# Fitting a nanobody to a bacterial CARDB domain-containing protein

The surface our nanobody covers is a patch of β-strands and neighbouring loops on a bacterial CARDB domain-containing protein. All structures and binding outcomes here come from computation, with nothing measured.

Target sequence: MASGILGQSAPSASSNTTVYTVPSSILAVVNVMVINRSGSNPVNVRIALSGSSSPSTTEWIEYDVTVPPKGVVERTGMALQAGKRVVVYMSTGDTSVTVTGLEQSA

Starting nanobody: QVQLVESGGGLVQAGGSLRLSCAASRSVSNIILVGWYRQAPGKQRELVADIASDDSTKYADSVKGRFTIARDNAKNTAYLQMNSLKPEDTAVYYCNADIREGYTEDLWGQGTQVTVSS

The predicted pose of the binder on its target:
């Protein structure tokens, strides 16, 4: 079992990136933080909780939310069962994504 | 750095079978999920099947009963057996693995073309 940083990425623009996948026999409670490192450009951010790296329409919990330069978006306290993924999409390449949390046996 | 290498694609007539392989370049003890996605021209990449470290499996509805995913940990290889192939199965098939080496790493193969002729 792990706690602390569970996944971290600087995603490429315009593609889906899986930042964290819940292992077998684990229940995870996670927080997702996205920061926009750009000093001048906003970014459109999508976040999905999905069993797939190609999320269905219903799995997006943020969809093209605009994060201003130097801004942040967080989603916290999300319980995910084994096999679920945190998947992100960014309109620019100037973001950092961190997934923190706690994994426990399920 | 772990690399995924796909093989087994090709041209086959409708009703035929193919077996795709996805081999890791070295042993990986912390595999979370291994699976196959496919992408037809002009379409989004979609999950076909995956298998978790406890051998539980998930399949797209369009392939249930026809495709079987399996893995052989001793060979660091996952397999997709594709039976009763249809022209609609024509796509580039990508191997995907999520592994934990420190943090989660999300790995993709180069893709292998599967073409099913009518």

Numbering is sequential along each chain and follows no antibody scheme. At the start, the binder's CDR3 loop lies across target Ile5, Gln8, Thr18, Tyr20 and Thr21 and reaches target Arg85 and Glu103. CDR1 meets target Thr21 and Pro23, CDR2 meets target Ser24 and Gly51, and the framework rests against the target's Ser52 to Ser54 loop.

Each mutant is built on the working design, the best so far, and compared with it.

## 1. Asp98 to Asn

Is changing Asp98 to Asn in CDR3 favourable for binding? Yes, it is predicted to be, and this mutant becomes the working design.

Asn keeps the hydrogen bond and packing with target Thr21 but gives up Asp's salt bridge to target Arg85. Elsewhere, binder Asp106 gains a hydrogen bond to the target's Thr18 backbone, while binder Leu47 leaves target Ser52. Charged groups are costly to strip of water, so perhaps that salt bridge did not pay for itself.

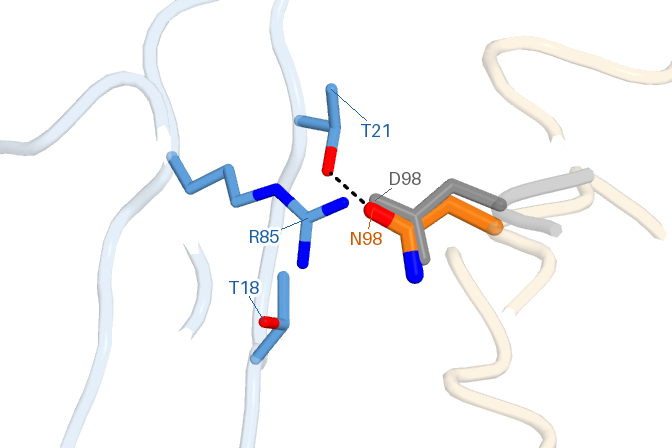
Asp98 to Asn, with the old side chain gray, the new one orange, and target Thr18, Thr21 and Arg85 blue. Only one of the repeated predictions is pictured each time, with dashes for its possible hydrogen bonds; only those that persist from model to model count as bonds in the text.

## 2. Thr104 to Gln

What would you expect from Thr104 to Gln, also in CDR3? Much stronger binding is expected, and we carry it forward.

Thr bonds to the target's Leu6 backbone and lies against target Val19 and Tyr20. Gln pairs backbone to backbone with that Leu6, rests on target Tyr20 and Thr21, and adds a hydrogen bond to the Thr21 backbone. An amide may suit the exposed backbone groups here, outweighing binder Leu33's lost packing with target Thr21.

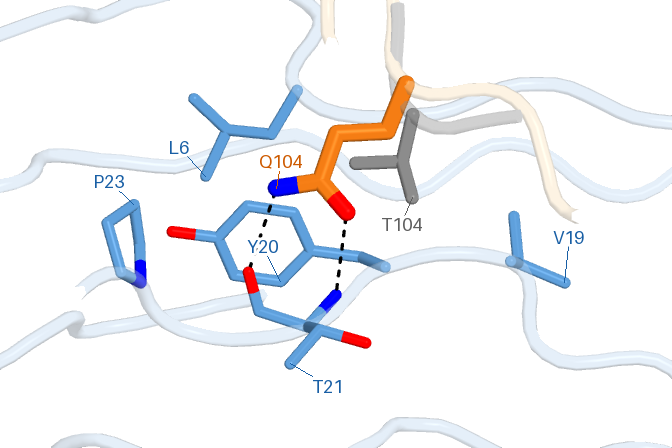
Thr104 to Gln beside target Leu6, Tyr20 and Thr21.

## 3. Asp54 to Leu

How does Asp54 to Leu in CDR2 change binding? It leaves predicted binding about as it is, so we keep Asp.

Leu still touches target Ser24 but cannot hydrogen-bond to it. The binder shifts: its Leu33 gains target Thr18 and Arg85, and its Arg45 gains target Ser15, while its Ile32 leaves target Pro23 and its Tyr37 leaves target Ser53. Gains and losses seem to cancel.

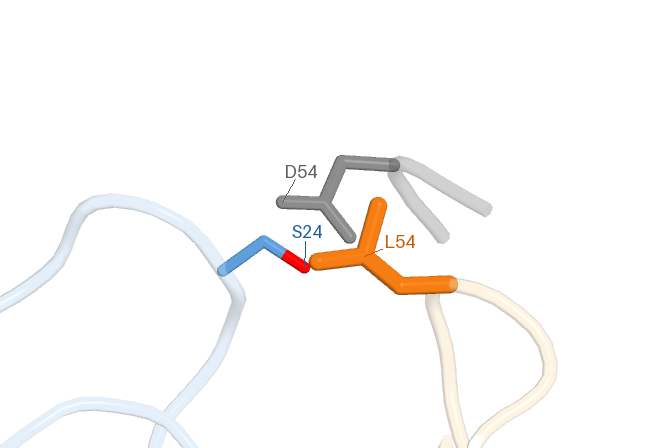
Asp54 to Leu beside target Ser24.

## 4. Gln104 to Ser

Would the Gln104 to Ser mutant be expected to bind less well than the working design? Yes, much weaker binding is predicted, and Gln stays.

Ser retains the hydrogen bonds to the target's Leu6 and Thr21 backbone, so those alone are apparently insufficient. It stops packing against target Thr21, and binder Asp106 loses its bond to target Thr18. A small hydroxyl side chain may be a poor substitute for an amide.

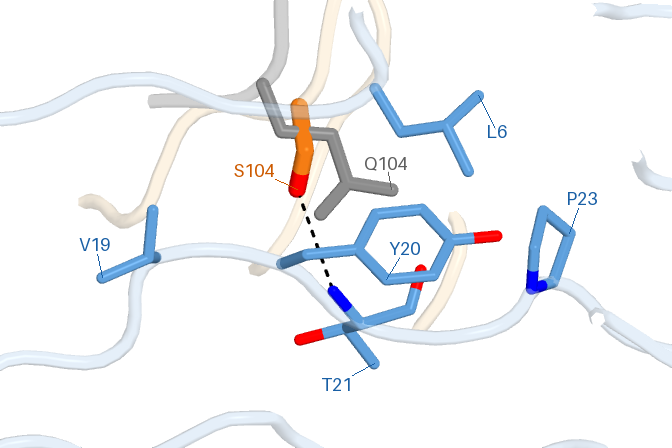
Gln104 to Ser beside target Leu6, Tyr20 and Thr21.

## 5. Asp50 to Gly

Could you say whether Asp50 to Gly in CDR2 is favourable? No, it is predicted to be strongly unfavourable, and we discard it.

Asp only grazes target Gly51, and Gly makes no lasting contact. Binder Lys58 loses its hydrogen bond to that Gly51 backbone, although binder Leu33 and Asn98 gain contacts with target Thr21 and Arg85, respectively. Asp50 may hold Lys58 in position, or glycine may loosen the strand.

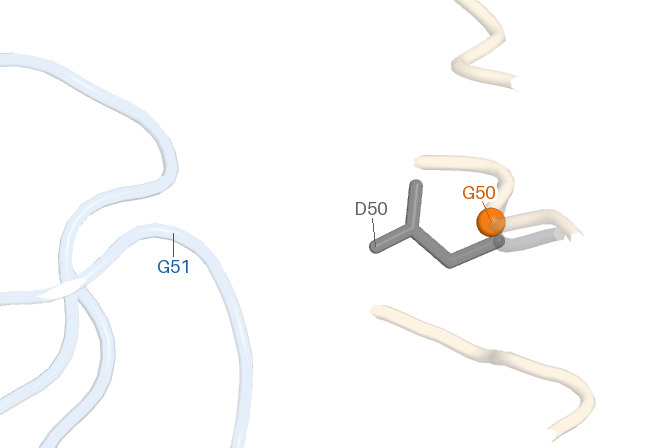
Asp50 to Gly beside target Gly51.

## 6. Asn96 to Tyr

What should we expect from Asn96 to Tyr at the base of CDR3? Far weaker binding is expected, so Asn stays.

Asn hydrogen-bonds to target Arg85. With Tyr, the binder cannot be placed reliably on the target, so we have no new contacts to read. The ring plausibly crowds a site suited to a small polar group.

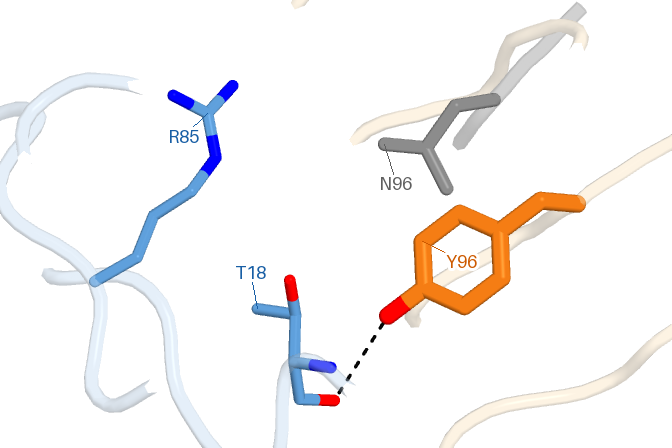
Asn96 to Tyr beside target Thr18 and Arg85.

## 7. Leu33 to Phe

What does Leu33 to Phe in CDR1 do to binding? It sharply erodes predicted binding, so Leu stays.

Leu brushes target Thr21 and Arg85, whereas Phe presses against target Thr21 and Gly83. Binder Asp50 gains a salt bridge to target Arg85, but binder Asn96, Asp106 and Trp108 lose contacts with target Arg85, Thr18 and Ser53, respectively. Closer local packing seems to unsettle the wider interface.

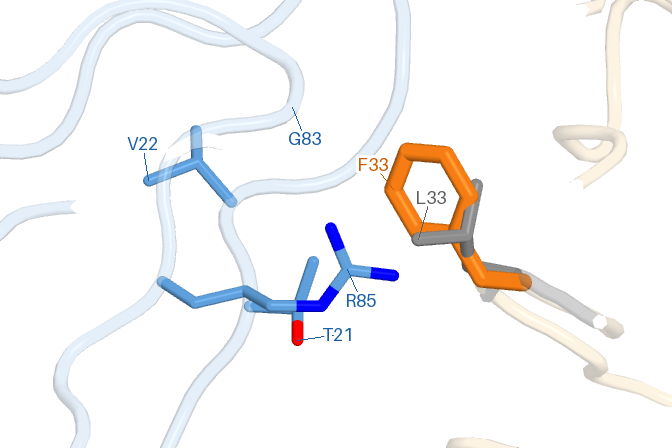
Leu33 to Phe beside target Thr21, Gly83 and Arg85.

## 8. Leu33 to Trp

Would one anticipate a drop in predicted binding from Leu33 to Trp? Yes, far weaker binding is predicted, and we again keep Leu.

Leu's light touch on target Thr21 and Arg85 gives way to a complex too uncertain to interpret. Together with Phe, this suggests there is little room for an aromatic ring.

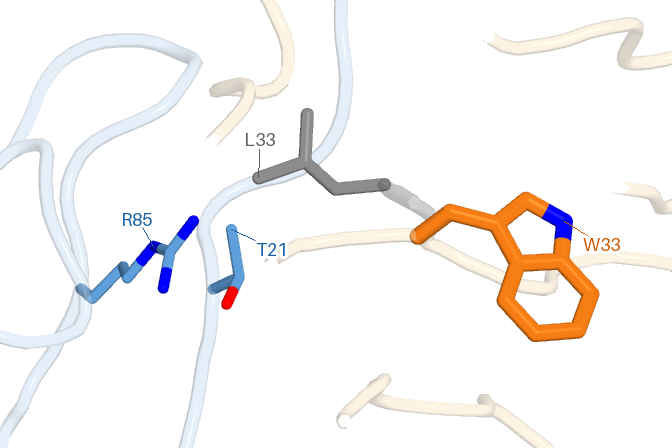
Leu33 to Trp beside target Thr21 and Arg85.

## 9. Arg100 to Lys and Asp106 to Tyr

Are Arg100 to Lys and Asp106 to Tyr, both in CDR3, favourable together? No, the pair is predicted to be very unfavourable, and neither is kept.

Arg100 forms a salt bridge with target Glu103, and Asp106 touches target Thr18 and bonds to its backbone. The mutant has no dependable binding arrangement. Lys keeps the charge but changes its geometry, and Tyr trades charge for bulk; either could be responsible.

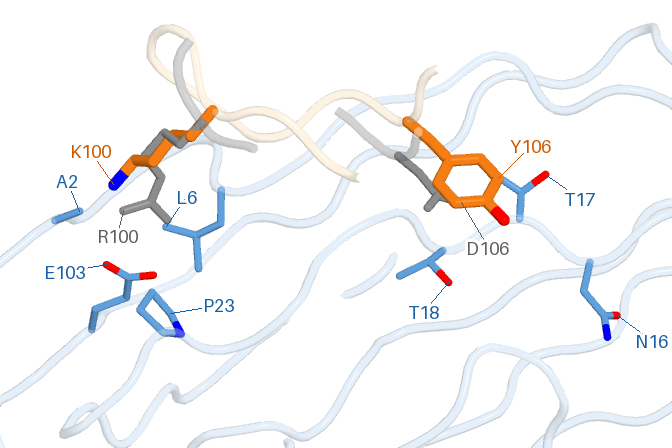
Arg100 to Lys and Asp106 to Tyr, with target Thr18 and Glu103.

## 10. Asp54 to Lys and Asn98 to Lys

What would you expect from Asp54 to Lys with Asn98 to Lys? Much weaker binding is expected, and the working design stands.

Asp54 and Asn98 touch and hydrogen-bond to target Ser24 and Thr21, respectively. With both lysines, the binder's placement is uncertain. Lys98 might be repelled by nearby target Arg85, but we cannot separate the two mutations.

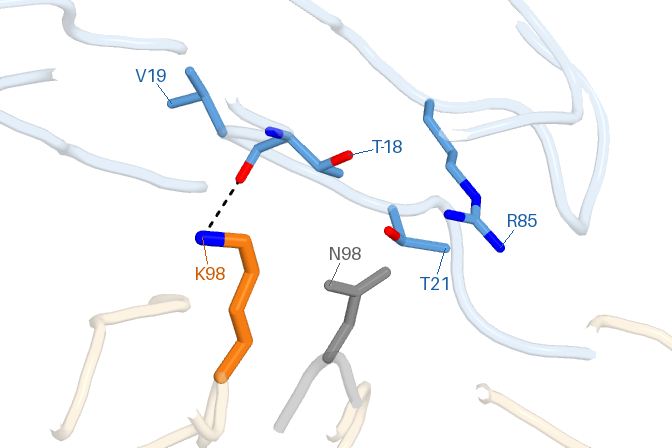
Asn98 to Lys beside target Thr21 and Arg85.

## 11. Ala52 to Leu, Asn98 to Ser and Gln104 to Glu

How do Ala52 to Leu, Asn98 to Ser and Gln104 to Glu together change binding? They erode predicted binding, and we set this mutant aside.

In CDR2, Ala52 only skims target Ser24, while Leu covers target Ser24, Ala82 and Gly83. Ser98 keeps the hydrogen bond to target Thr21 but loses the packing. Glu104 adds a bond to that Thr21 yet loses the backbone pairing with target Leu6. That loss may matter, though no mutation is isolated.

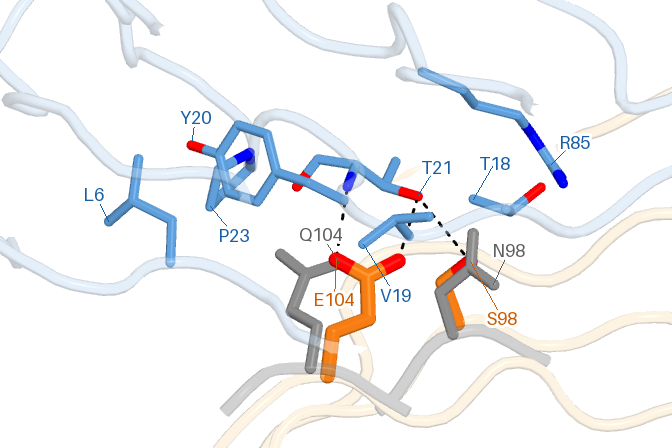
Asn98 to Ser and Gln104 to Glu, with target Leu6, Tyr20 and Thr21.

## 12. Gln104 to His

Is the Gln104 to His mutant expected to bind less well? Yes, far weaker binding is predicted, so Gln remains.

Gln engages target Leu6, Tyr20 and Thr21, but His yields no trustworthy model of the complex. Although His can hydrogen-bond, its rigid ring may not fit where a flexible amide does.

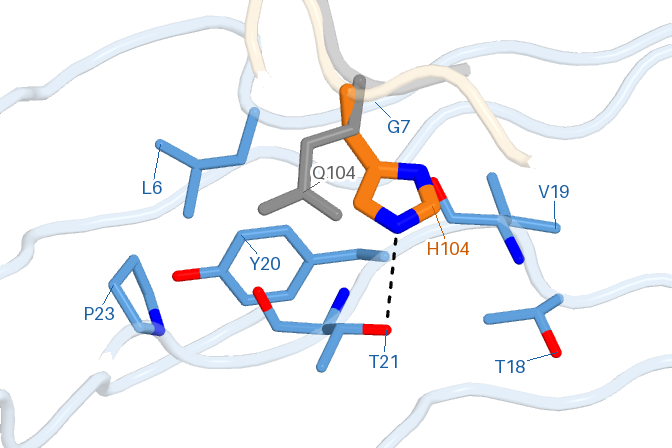
Gln104 to His beside target Leu6, Tyr20 and Thr21.

## 13. Ile32 to Asp

Is Ile32 to Asp in CDR1 a favourable change? No, it is predicted to be highly unfavourable, and Ile stays.

Ile lies against target Thr21 and Pro23. With Asp, the binder finds no convincing position. A carboxylate probably suits the nonpolar proline ring and threonine methyl group poorly.

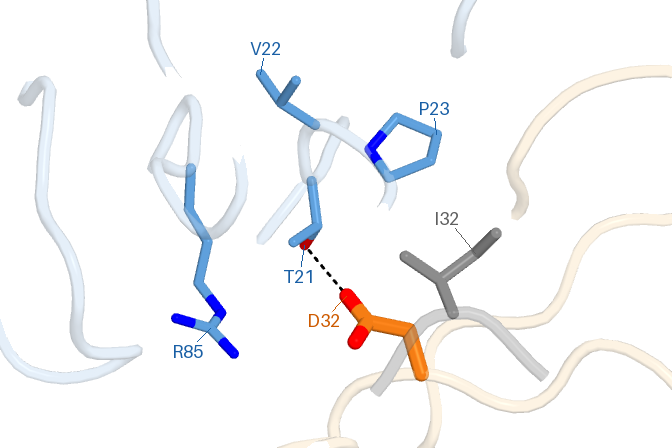
Ile32 to Asp beside target Thr21 and Pro23.

## 14. Ala52 to Leu, Asp54 to Val and Asn98 to Ser

What would you expect from Ala52 to Leu, Asp54 to Val and Asn98 to Ser? Stronger binding is expected, and all three enter the working design.

Leu52 again covers target Ser24, Ala82 and Gly83, and Ser98 bonds to target Thr21. Val54 and binder Ser53 lose their hold on target Ser24. Binder Leu33 settles against target Thr21, and binder Asp106 trades its hydrogen bond with target Thr18 for a salt bridge to target Arg85.

Mutant 11 shares Leu52 and Ser98, so the difference lies in having Val54, avoiding Glu104, or both.

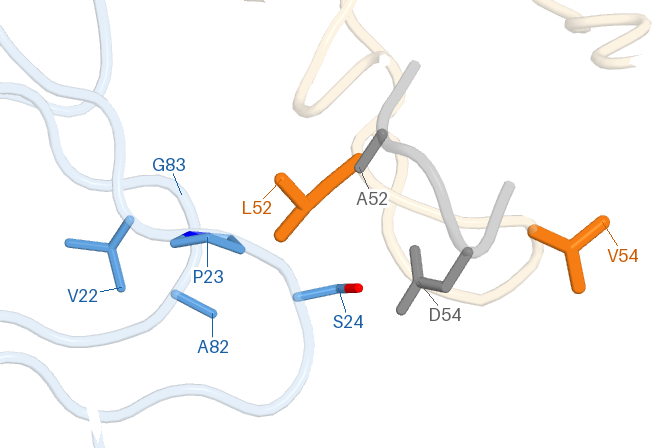
Ala52 to Leu and Asp54 to Val, with target Ser24, Ala82 and Gly83.

## 15. Leu52 to Tyr and Gln104 to Tyr

What do Leu52 to Tyr and Gln104 to Tyr do to binding? They severely erode it in the prediction, and we keep neither.

Leu52 fits against target Ser24, Ala82 and Gly83, and Gln104 against target Leu6, Tyr20 and Thr21. The mutant cannot be positioned with confidence. Either ring may be too bulky, and Tyr104 recalls the result with His.

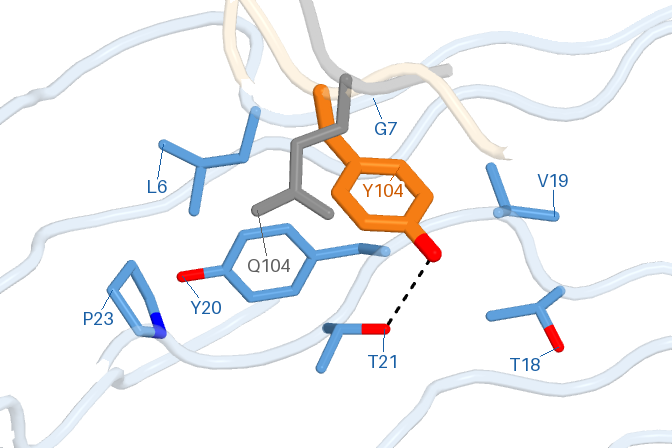
Gln104 to Tyr beside target Leu6, Tyr20 and Thr21.

## 16. Leu33 to Met and Asp106 to Gln

Would one anticipate a drop in predicted binding from Leu33 to Met with Asp106 to Gln? Yes, much weaker binding is predicted, and neither is kept.

Met33 loosens Leu's contact with target Thr21. Gln106 still touches target Thr18 but, being neutral, loses the salt bridge to target Arg85. That arginine swaps binder Asn96 for binder Asp50, and binder Trp108 leaves target Ser53. These shifts echo Phe33, so the lost charge need not be the cause.

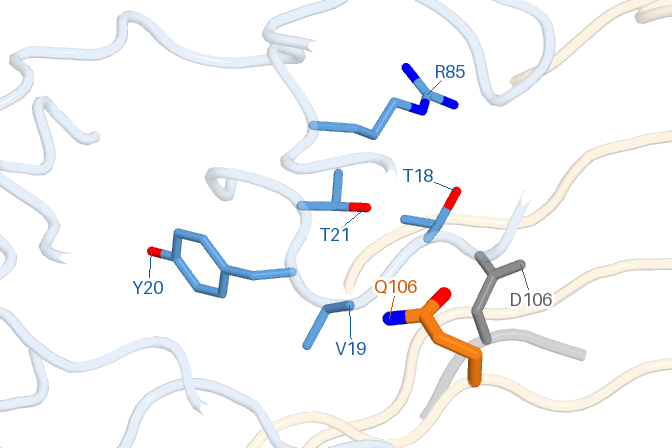
Asp106 to Gln beside target Thr18 and Arg85.

## 17. Tyr103 to Ile and Gln104 to Asn

Are Tyr103 to Ile and Gln104 to Asn in CDR3 favourable together? Yes, the prediction is favourable, and this becomes the working design.

Tyr103 touches only target Ile5, whereas Ile runs along target Ile5, Leu6, Gly7 and Gln8. Asn104 keeps the amide, the bonds to the target's Leu6 and Thr21 backbone, and the contact with target Tyr20. It stops packing against target Thr21, which binder Ser98 now does. A branched aliphatic side chain at 103 may fit this strand more snugly, but the pair shares the credit.

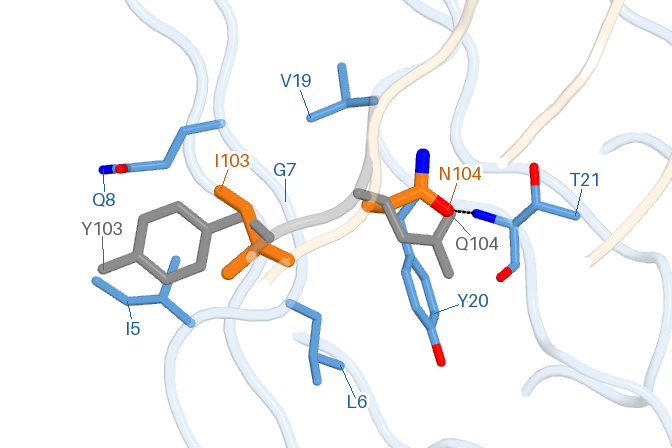
Tyr103 to Ile and Gln104 to Asn, with target Ile5 to Gln8, Tyr20 and Thr21.

## 18. Leu52 to Phe, Ile103 to Tyr and Asn104 to Thr

What should we expect from Leu52 to Phe, Ile103 to Tyr and Asn104 to Thr? Far weaker binding is expected, and the working design stands.

Leu52 engages the patch around target Ala82, and Ile103 and Asn104 the strand around target Leu6. The mutant gives no credible complex. Tyr103 and Thr104 were compatible with the starting interface, which casts suspicion on Phe52 without isolating it.

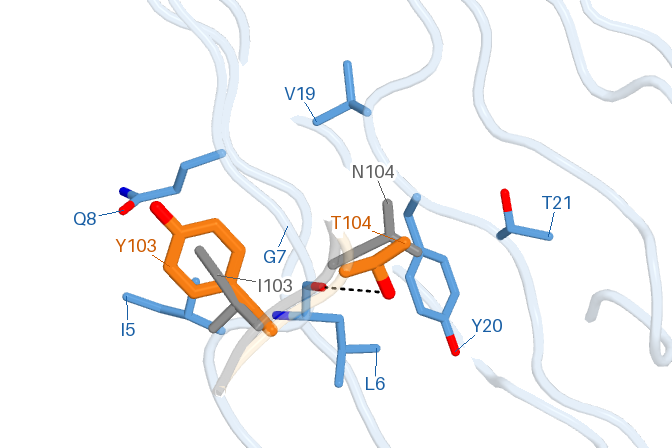
Ile103 to Tyr and Asn104 to Thr, with target Ile5 to Gln8, Tyr20 and Thr21.

## What this target wants

The best design overall is mutant 17, carrying Leu52, Val54, Ser98, Ile103 and Asn104. Its interface is confidently modelled, and it is predicted to bind far better than the start.

Final nanobody: QVQLVESGGGLVQAGGSLRLSCAASRSVSNIILVGWYRQAPGKQRELVADILSVDSTKYADSVKGRFTIARDNAKNTAYLQMNSLKPEDTAVYYCNASIREGINEDLWGQGTQVTVSS

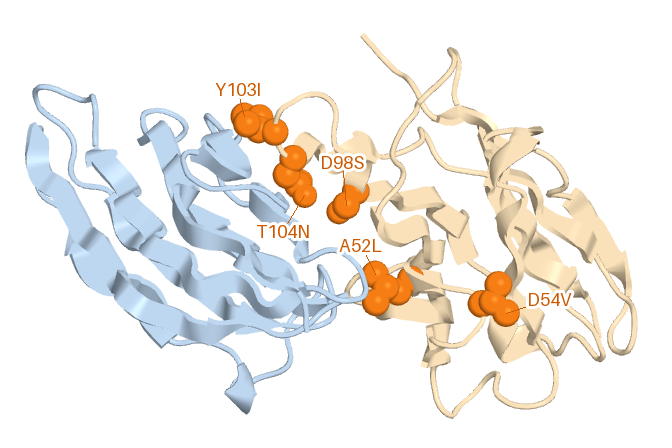
The final complex, with the target pale blue, the binder pale orange, and side chains that differ from the start as orange spheres.

The predictions favor an amide, Gln or Asn, at binder position 104, with hydrogen bonds to the target's Leu6 and Thr21 backbone. They favor aliphatic side chains at binder positions 32 and 33 around target Thr21 and Pro23. Although introduced only in combinations, Leu52 against target Ala82 and Ile103 along target Ile5 to Gln8 fit the same pattern.

Among polar binder residues, they favor a small neutral one at 98 for target Thr21, Asn96 for target Arg85, and Asp50, possibly supporting Lys58. The binder's Arg100 and Asp106 form salt bridges with target Glu103 and Arg85, though neither was changed alone. Binder position 54 accepts Asp, Leu or Val, and framework Tyr37, Arg45 and Trp108 hold target Ser53 and Ser54.

The predictions argue against Asp at binder position 32, Gly at 50, aromatic rings at 33 and 96, and Ser, Thr or His at 104. Combinations also cast doubt on rings at 52, Lys at 98, and Glu or Tyr at 104. Overall, they favor modestly sized side chains that fit this surface without disturbing their neighbours.